The site on anti-sigma F factor, a protein from Bacillota, poses a mixed chemical problem. Exposed hydrophobic side chains lie close to acidic, basic and hydroxyl groups, so a binder has to cover greasy surface without stranding the polar groups beside it. All structures here were modelled rather than measured, and every effect on binding should be read as a prediction.

Target sequence: MNNAMELKFRSVSENEAFARVSVAAFVSQIDPNMDELTEIKTVVSEAVTNAVIHGYEEDSNQYIYITCSLTDQTLSILIEDDGIGIDNIDLAKEPLYTSKPELERSGMGFTIMENFMDKVEISSHPGEGTKVKMTKDFQTSKTMCN

Starting minibinder, 92 residues: SRPFSPLFRLLEDHLKIFIEDIPELADDLREVLRDVEDFLGRGDPSRREIRRFVRDVRRQLRRIARRHNSPGADRMYWHLAGLLRIILKMLQ

Backbone model:
């Protein structure tokens, strides 16, 4: 399958559920199993939460952008905000037991992304917002040429 | 498939990491890990049963952190409580 979609929505907590349901519906086109759906919904929820709370500091006049693409059995999700950015991305990704409380809230989200997705790329600098790109190859072998 | 299986597997993995990395907590955390493994072995729990279990685990972890009263115990609690909050959020 080759398909794509984009979402743009206000940075409010209510849109977290909208975002994860919308992305899950898009991914359902390749018939993922329940575990794969749970993983996708969870990473989307955490990335949007990071943008709302940490990126925009709950400023509801700001926007979050999600771009999804499907190429065969590979999902790519890009979540972007124009918020304050992450001061030390390497420290924010440190093992959970060594992080500071503020970093641990962001760190758990990144930990979930890295555990559930095959590739996670984060581009963020203070004052330049954050881009989180996640890639997952769906491991169901339901693609039959017969 | 079991509801929220990837999140519960992650909870087990993190418990094992803390057991290895914070020896003073190991005996208490092994008990929590056993409770999680037993719960996961019961079959298909309802959403209400899952919610009750997750709250019980959070309470156990908080007691452990308070008893040991150390920076390591606090970090353990904040991390695992964060994961438990995510599980509860996904149950909604």
């Amino acid at each position: 399958m080759n398909n794509a979609m984009e979402l743009k929505f206000r940075s409010v907590s209510e849109n977290e559920a909208f975002a994860r349901v919308s992305v899950a519906a898009f991914v359902s086109q390749i018939d993922p199993n329940m575990d794969e759906l749970t993983e996708i919904k969870t990473v989307v929820s955490e990335a949007v939460t990071n943008a709302v709370i940490h990126g925009y500091e709950e400023d509801s006049n700001q926007y979050i952008y999600i771009t999804c693409s499907l190429t065969d059995q590979t999902l790519s999700i890009l979540i972007e905000d124009d918020g304050i950015g992450i001061d030390n991305i390497d420290l924010a990704k440190e093992p959970l037991y060594t992080s500071k409380p503020e970093l641990e809230r962001s760190g758990m989200g990144f930990t979930i992304m890295e555990n559930f997705m095959d590739k996670v790329e984060i581009s963020s600098h203070p004052g330049e917002g954050t881009k989180v790109k996640m890639t997952k190859d769906f491991q169901t072998s339901k693609t039959m040429c017969n | 498939s079991r509801p929220f299986s990837p999140l519960f597997r992650l909870l087990e993995d993190h418990l094992k990491i803390f057991i290895e990395d914070i020896p003073e907590l190991a005996d208490d955390l092994r008990e929590v890990l056993r409770d999680v493994e037993d719960f996961l072995g019961r079959g298909d729990p309802s959403r209400r049963e899952i919610r009750r279990f997750v709250r019980d685990v959070r309470r156990q972890l908080r007691r452990i952190a308070r008893r040991h009263n150390s920076p390591g115990a606090d970090r353990m609690y904040w991390h695992l409580a964060g994961l438990l909050r995510i599980i509860l959020k996904m149950l909604q």

The starting design met the target with helices 1 and 4. In each round a script edited the best design so far, called the parent, and the variant was compared with it. Edited residues always belong to the binder.

## Round 1: Asp21→Arg

Asp21, in helix 1, had no steady contact with the target. Replacing it with arginine was predicted to stabilize the complex, and the variant became the parent. Arg21 only grazed target Leu96, while binder Lys89 lost a salt bridge to target Glu16. These contacts did not explain the gain.

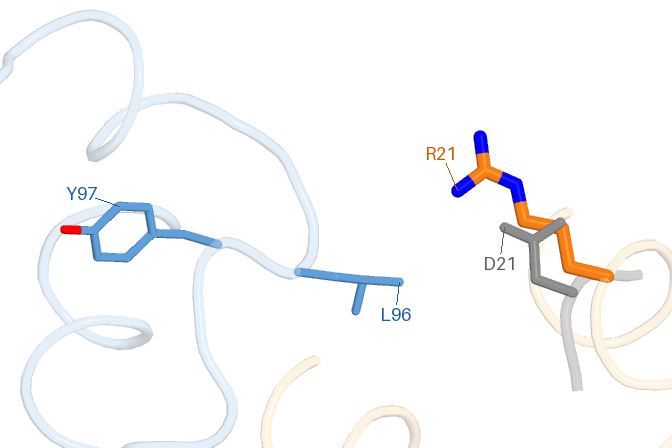
Asp21→Arg near target Leu96 and Tyr97, with the old side chain gray, the new one orange and target residues blue. The close-ups each come from a single predicted structure, whose polar contacts are dashed; the description keeps to bonds found in a majority of the models.

## Round 2: Arg21→Tyr, Lys89→Tyr

Arg21 brushed target Leu96. Lys89, in helix 4, formed a salt bridge with target Glu46 and hydrogen bonds with target Ser45 and Thr49. The two tyrosines were predicted to destabilize the complex greatly, and the parent was kept. No reliable binding pose emerged. Losing the lysine's positive charge beside a carboxylate was a plausible cause, although the edits were not separated.

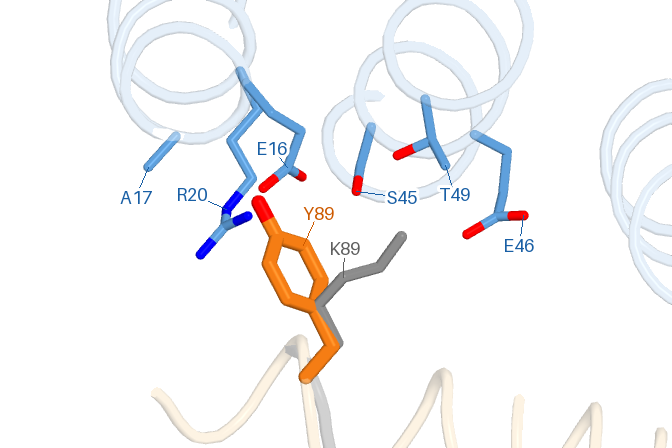
Lys89→Tyr overlaid on the parent's pose, near target Glu16, Ser45, Glu46 and Thr49.

## Round 3: Ser5→Lys, Arg9→His, Arg75→Met, Met90→Tyr

In helix 1, Ser5 lightly touched target Asp35, and Arg9 formed a salt bridge with it. In helix 4, Arg75 had no steady partner, while Met90 lay against target Arg20, Lys41 and Thr42. A large destabilization was predicted, so the set was dropped. The model could not place the binder with confidence. A mostly neutral histidine is a poor substitute in a salt bridge, and a rigid ring may not fit where methionine did, so either could have contributed.

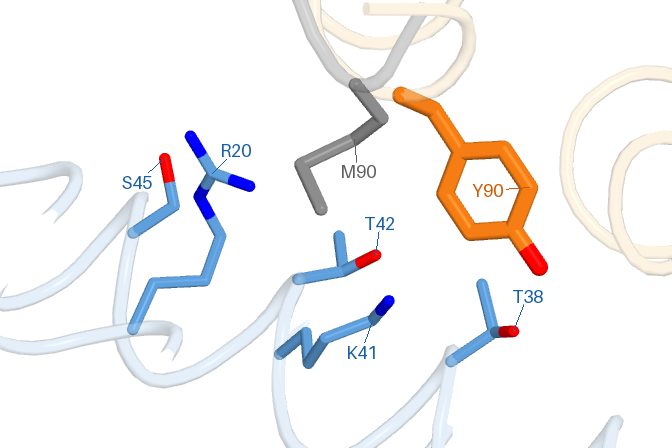
Met90→Tyr among target Arg20, Thr38, Lys41, Thr42 and Ser45.

## Round 4: Leu83→Arg, Lys89→Met

Leu83, in helix 4, rested on target Met108, and Lys89 bonded to target Ser45, Glu46 and Thr49. This pair was predicted to destabilize the complex severely and was discarded. The pose was uncertain, but both edits looked chemically mismatched: arginine brought charge to a hydrophobic contact, and methionine removed it from a polar one.

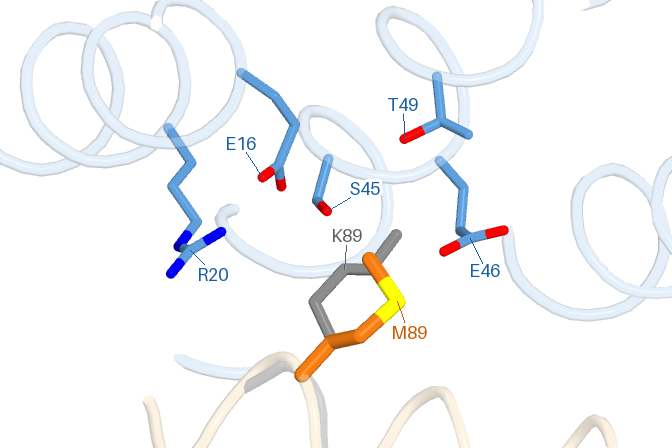
Lys89→Met overlaid on the parent's pose, beside target Ser45, Glu46 and Thr49.

## Round 5: Leu7→Met, Leu83→Val

Leu7, in helix 1, packed against target Phe116, and Leu83 against target Met108. Although both replacements were hydrophobic, the complex was predicted to be much less stable, and the parent stayed. No dependable pose was found. Shape may have mattered as well as greasiness, since valine is shorter than leucine and less suited to helices, and methionine is more flexible.

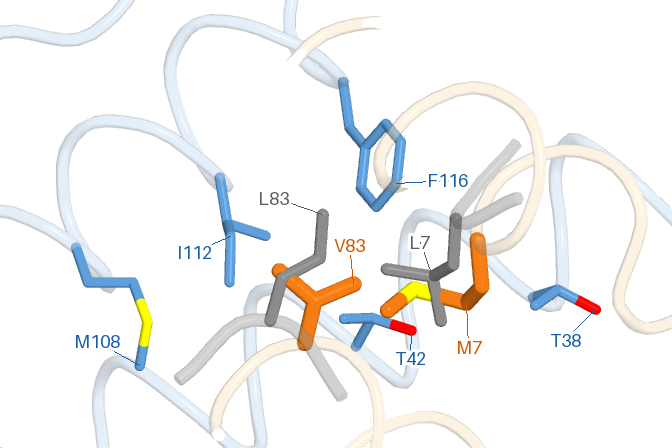
Leu7→Met and Leu83→Val, with target Met108, Ile112 and Phe116.

## Round 6: Phe4→Met, Lys89→Leu

Phe4, in the loop before helix 1, just reached target Thr38, while Lys89 held its polar contacts with target Ser45, Glu46 and Thr49. The edits were predicted to destabilize the complex strongly and were not kept. The binder had no trustworthy placement. Leucine can form neither salt bridges nor side-chain hydrogen bonds, which made position 89 the likelier culprit.

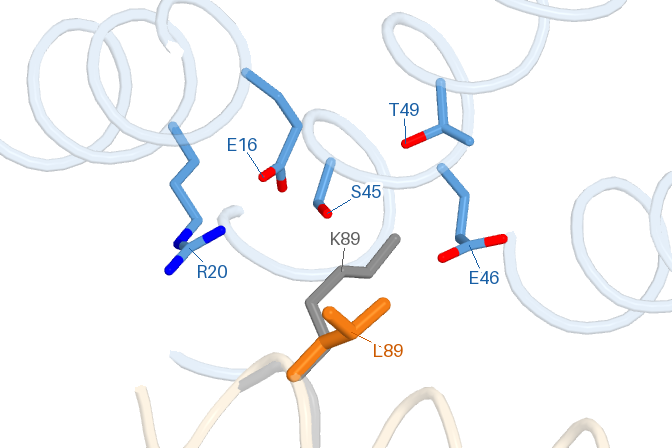
Lys89→Leu overlaid on the parent's pose, near target Ser45, Glu46 and Thr49.

## Round 7: Phe18→Lys, Lys89→Leu

Phe18, in helix 1, leaned on target Leu96, and Lys89 again started from its contacts with target Ser45, Glu46 and Thr49. The prediction was a far less stable complex, leaving the parent in place. The pose was again unresolved. The same leucine had now fared badly with different companion edits, strengthening the suspicion that the lysine was needed, though losing Phe18 may have added to the cost.

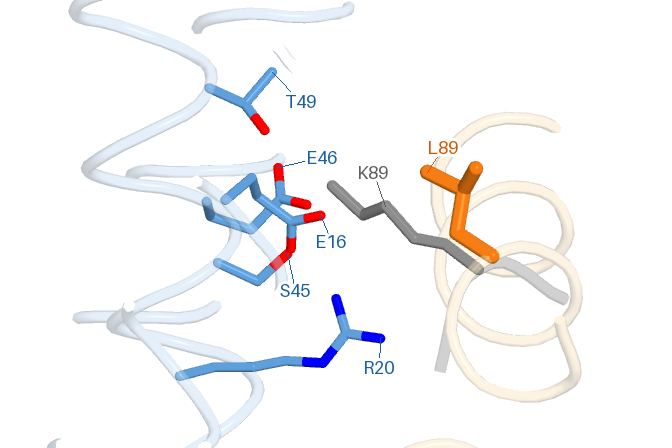
Lys89→Leu overlaid on the parent's pose, with target Glu16, Arg20, Ser45, Glu46 and Thr49.

## Round 8: Arg2→Phe, Ile17→Gln

Arg2, in the opening loop, skimmed target Asp35, and Ile17, in helix 1, had no lasting target contact. Together the edits were predicted to stabilize the complex, and both were carried forward. Phe2 made only a glancing contact with target Met34, and Gln17 stayed clear of the target. The interface offered no clear explanation.

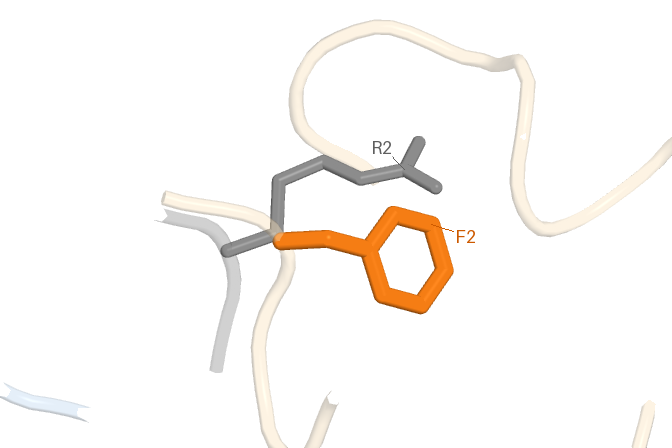
Arg2→Phe, with no target residue close enough to be drawn.

## Round 9: Phe4→Leu, Phe18→Tyr, Arg75→Ala, Trp78→Ala

Phe4 grazed target Thr38, and Phe18 packed on target Leu96. In this parent, Arg75 hydrogen-bonded to the backbone of target Leu96 and lay against target Thr98, while Trp78, also in helix 4, had no steady partner. The combination was predicted to stabilize the complex and became the new parent.

Leu4 still grazed target Thr38, and Tyr18 made no steady contact. Ala75 packed on target Leu96, which Ala78 lightly touched. Binder His79 gained packing on target Pro95, and binder Arg85 settled against target Arg105 despite their like charges. Smaller side chains may have let helix 4 sit closer to the target loop around Leu96, but no single edit could be credited.

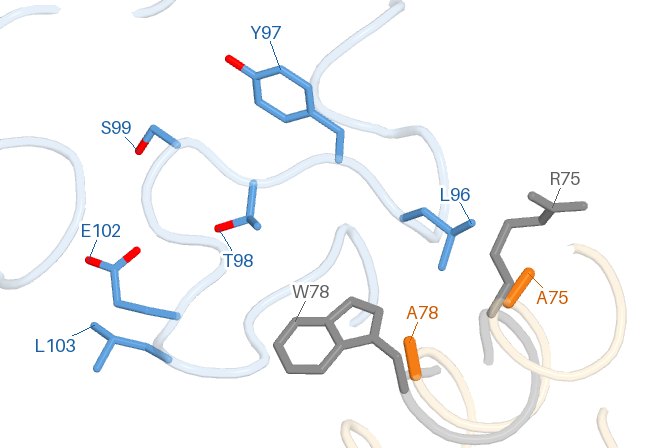
Arg75→Ala and Trp78→Ala beside target Leu96, Tyr97 and Thr98.

## Round 10: Arg9→Ser

Arg9 formed the salt bridge from helix 1 to target Asp35. Serine in its place was predicted to destabilize the complex, and the arginine was retained. Ser9 had no steady contact, and binder Arg85 also stopped packing on target Arg105. As a lone edit, this was direct support for a long, positive side chain at position 9, since serine has neither the reach nor the charge.

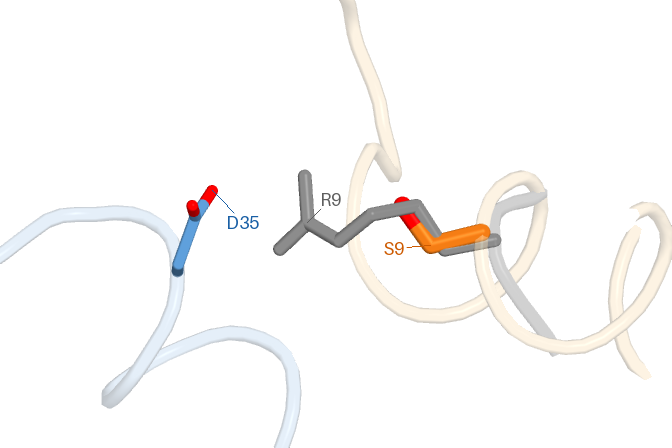
Arg9→Ser opposite target Asp35.

## Round 11: Ala75→Leu, Arg85→Tyr, Ile86→Ser, Met90→Asn

All of these edits lay in helix 4. Ala75 packed on target Leu96, Arg85 on target Arg105, Ile86 on target Glu46, Met108 and Ile112, and Met90 on target Arg20, Lys41 and Thr42. The set was predicted to destabilize the complex substantially and was rejected.

The pose shifted. Leu75 brushed target Pro101, and Tyr85 had no steady partner. Ser86 hydrogen-bonded to target Glu46, while Asn90 bonded to target Ser45 and Glu46 and packed on target Thr42. Binder His79 and Leu83 left target Met108 for target Tyr97 and Ile112, respectively. The new hydrogen bonds apparently could not repay the lost hydrophobic packing.

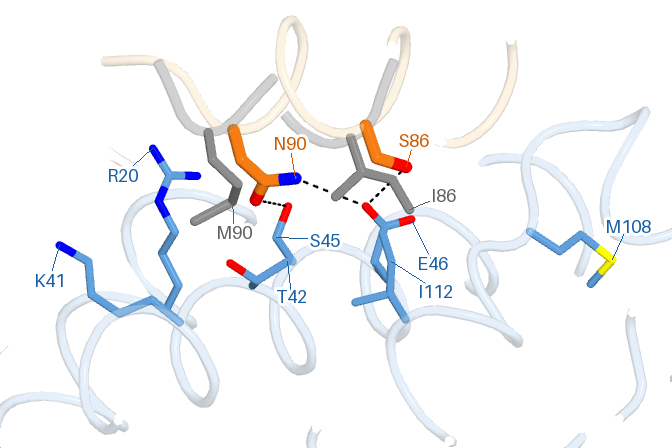
Met90→Asn and Ile86→Ser near target Thr42, Ser45, Glu46, Met108 and Ile112.

## Round 12: Leu4→Ser, Arg85→Glu

Leu4 lightly touched target Thr38, and Arg85 lay against the similarly charged target Arg105. These edits were predicted to leave the complex far less stable, and neither was kept. Neither new residue held a target contact, so the charge reversal produced no salt bridge. Binder His79 gained a hydrogen bond to target Glu104, but binder Ile86 lost its packing on target Met108. That loss may have mattered, as may placing Glu85 near the acidic target Glu104.

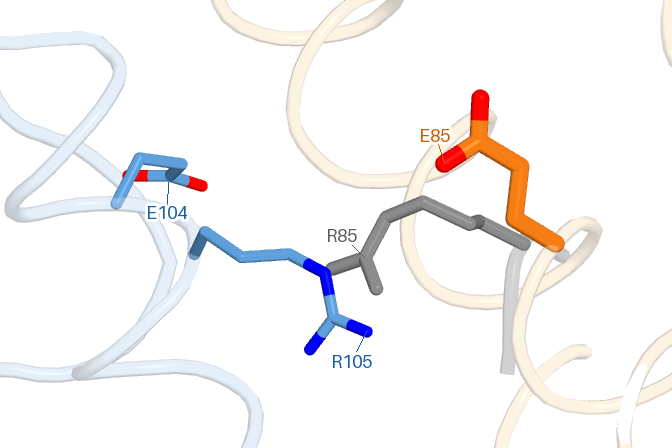
Arg85→Glu near target Glu104 and Arg105.

## Round 13: Pro6→Ile, Leu83→Ile

Pro6, in helix 1, nestled against target Asp35, Thr38, Glu39 and Phe116, and Leu83 packed on target Met108. The isoleucines were predicted to destabilize the complex markedly, so the parent stood. The binder adopted a different pose, with Ile6 on target Leu96 and Thr111 and Ile83 out of steady contact. Proline's compact ring, leucine's branching pattern or both may have been needed for the original fit.

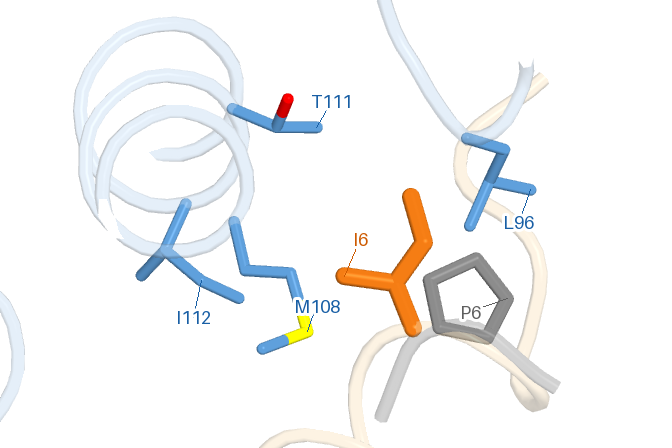
Pro6→Ile with the parent overlaid on the new pose, near target Leu96, Met108, Thr111 and Ile112.

## Round 14: Arg85→Pro, Met90→Gln

Arg85 rested on target Arg105, and Met90 on target Arg20, Lys41 and Thr42. A sharp loss of stability was predicted for the complex, and the edits were dropped. No convincing pose remained. Proline lacks a backbone NH and could have disrupted helix 4, while glutamine is roughly methionine's size but much more polar.

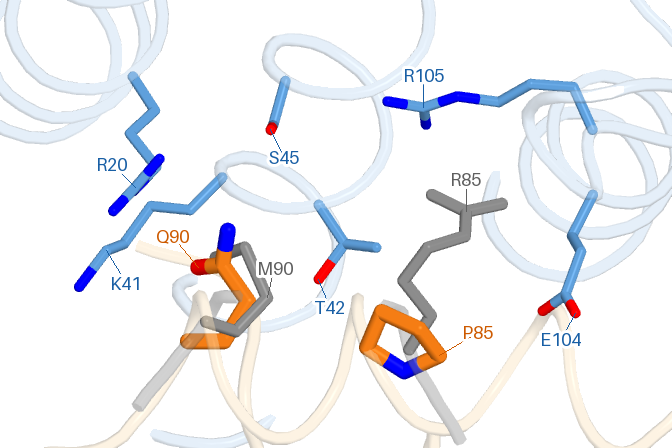
Met90→Gln and Arg85→Pro overlaid on the parent's pose, with target Arg20, Lys41, Thr42, Glu104 and Arg105.

## Round 15: Pro6→Leu, Leu7→Phe, Leu10→Met, Gln92→His

Pro6 sat against target Asp35, Thr38, Glu39 and Phe116. Along helix 1, Leu7 touched target Phe116 and Leu10 target Asn115, while Gln92, at the chain's end, grazed target Arg20. The variant was predicted to destabilize the complex heavily and was set aside. Its placement was uncertain. Larger side chains at positions 6 and 7 may have crowded target Phe116, though the individual effects were unknown.

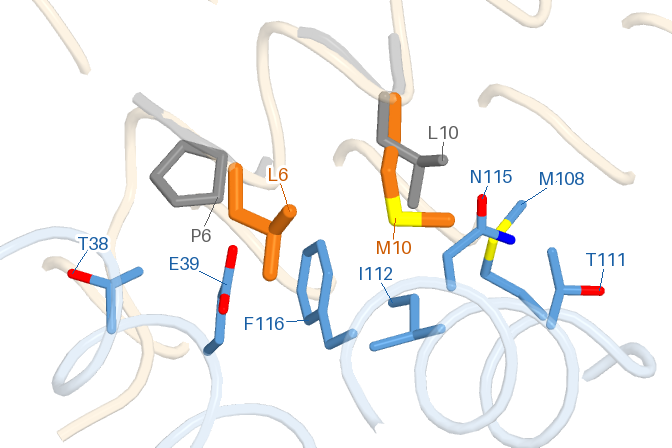
Pro6→Leu and Leu10→Met overlaid on the parent's pose, near target Thr38, Glu39, Ile112, Asn115 and Phe116.

## Round 16: Lys89→Gly, Met90→Tyr

In this parent, Lys89 formed salt bridges with target Glu16 and Glu46 and hydrogen bonds with target Ser45 and Thr49. Met90 packed on target Arg20, Lys41 and Thr42. Editing both was predicted to destabilize the complex greatly, and the parent was unchanged. The model gave no reliable pose. Glycine removed the lysine's bonding groups and tends to loosen helices, and tyrosine may again have fitted poorly.

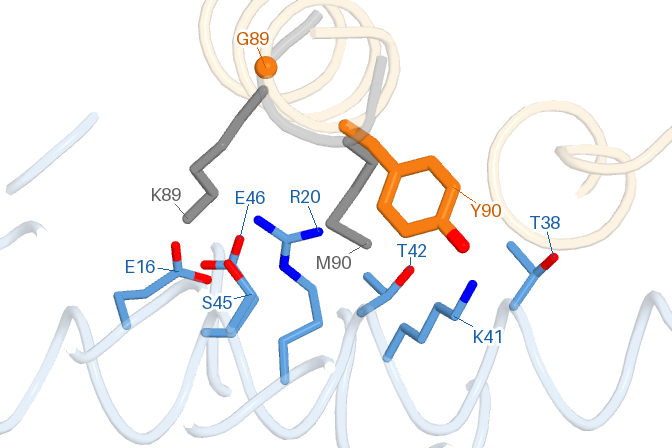
Met90→Tyr and Lys89→Gly among target Glu16, Arg20, Lys41, Thr42, Ser45 and Glu46.

## Round 17: His14→Leu, Gly82→Gln

His14, in helix 1, only brushed target Thr111, and Gly82, in helix 4, did the same to target Met108. The pair was predicted to stabilize the complex and was adopted.

Both new side chains packed on target Met108, and Gln82 also hydrogen-bonded to its backbone. Binder His79 gained packing on target Leu96, while binder Arg85 left target Arg105 and formed a salt bridge with target Glu104. Enclosing the methionine from both helices probably helped, although the credit could not be divided.

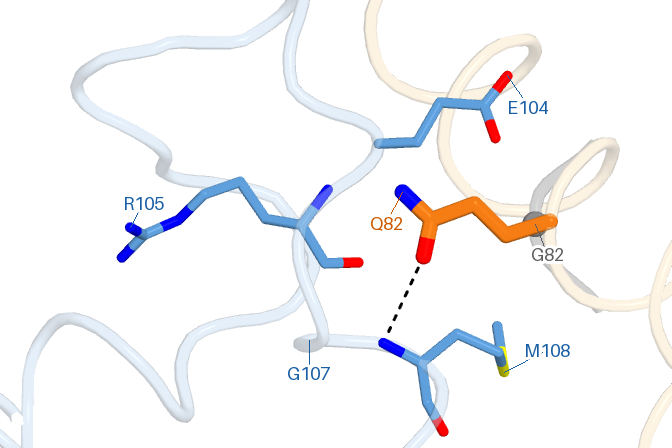
Gly82→Gln beside target Glu104, Arg105, Gly107 and Met108.

## The resulting design

The round 17 variant was the best overall. It carried Arg2→Phe, Phe4→Leu, His14→Leu, Ile17→Gln, Phe18→Tyr, Asp21→Arg, Arg75→Ala, Trp78→Ala and Gly82→Gln. Its complex was predicted to be far more stable than the starting one, with a confidently modelled interface.

Final sequence: SFPLSPLFRLLEDLLKQYIERIPELADDLREVLRDVEDFLGRGDPSRREIRRFVRDVRRQLRRIARRHNSPGADAMYAHLAQLLRIILKMLQ

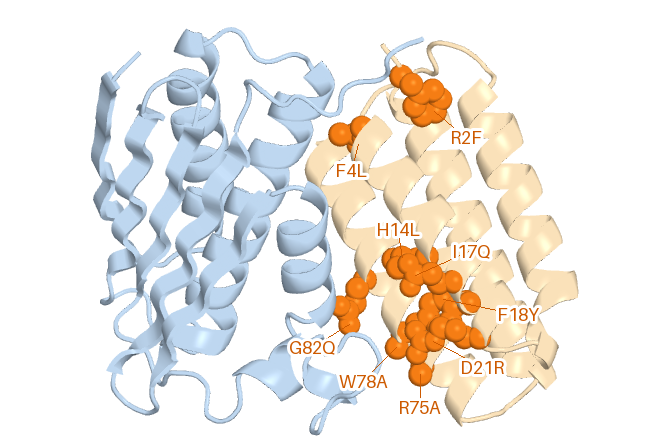
The whole final complex, with the target pale blue, the binder pale orange and side chains that differ from the start as orange spheres.

## What the target wants

The predictions favored close packing around target Met108, supplied by binder Leu14, His79, Gln82, Leu83 and Ile86, with Gln82 adding a backbone hydrogen bond. Binder Leu10 and Ile86 covered target Ile112, and the compact Pro6 and Leu7 met target Phe116. Flexible, nonpolar Met90 suited the surface formed by target Arg20, Lys41 and Thr42. Alanines at binder positions 75 and 78 were part of a favorable set near target Leu96.

Around this packing, the predictions favored long, positive side chains on the binder: Arg9 for target Asp35, Lys89 for target Glu46, Ser45 and Thr49, and Arg85 near target Glu104. They argued against removing those charges, trading hydrophobic packing for small polar groups, putting proline within helix 4, or assuming that another hydrophobic residue could replace Pro6, Leu7 or Leu83. Only the preference for Arg9 among these was tested alone; the others were inferred from combined edits.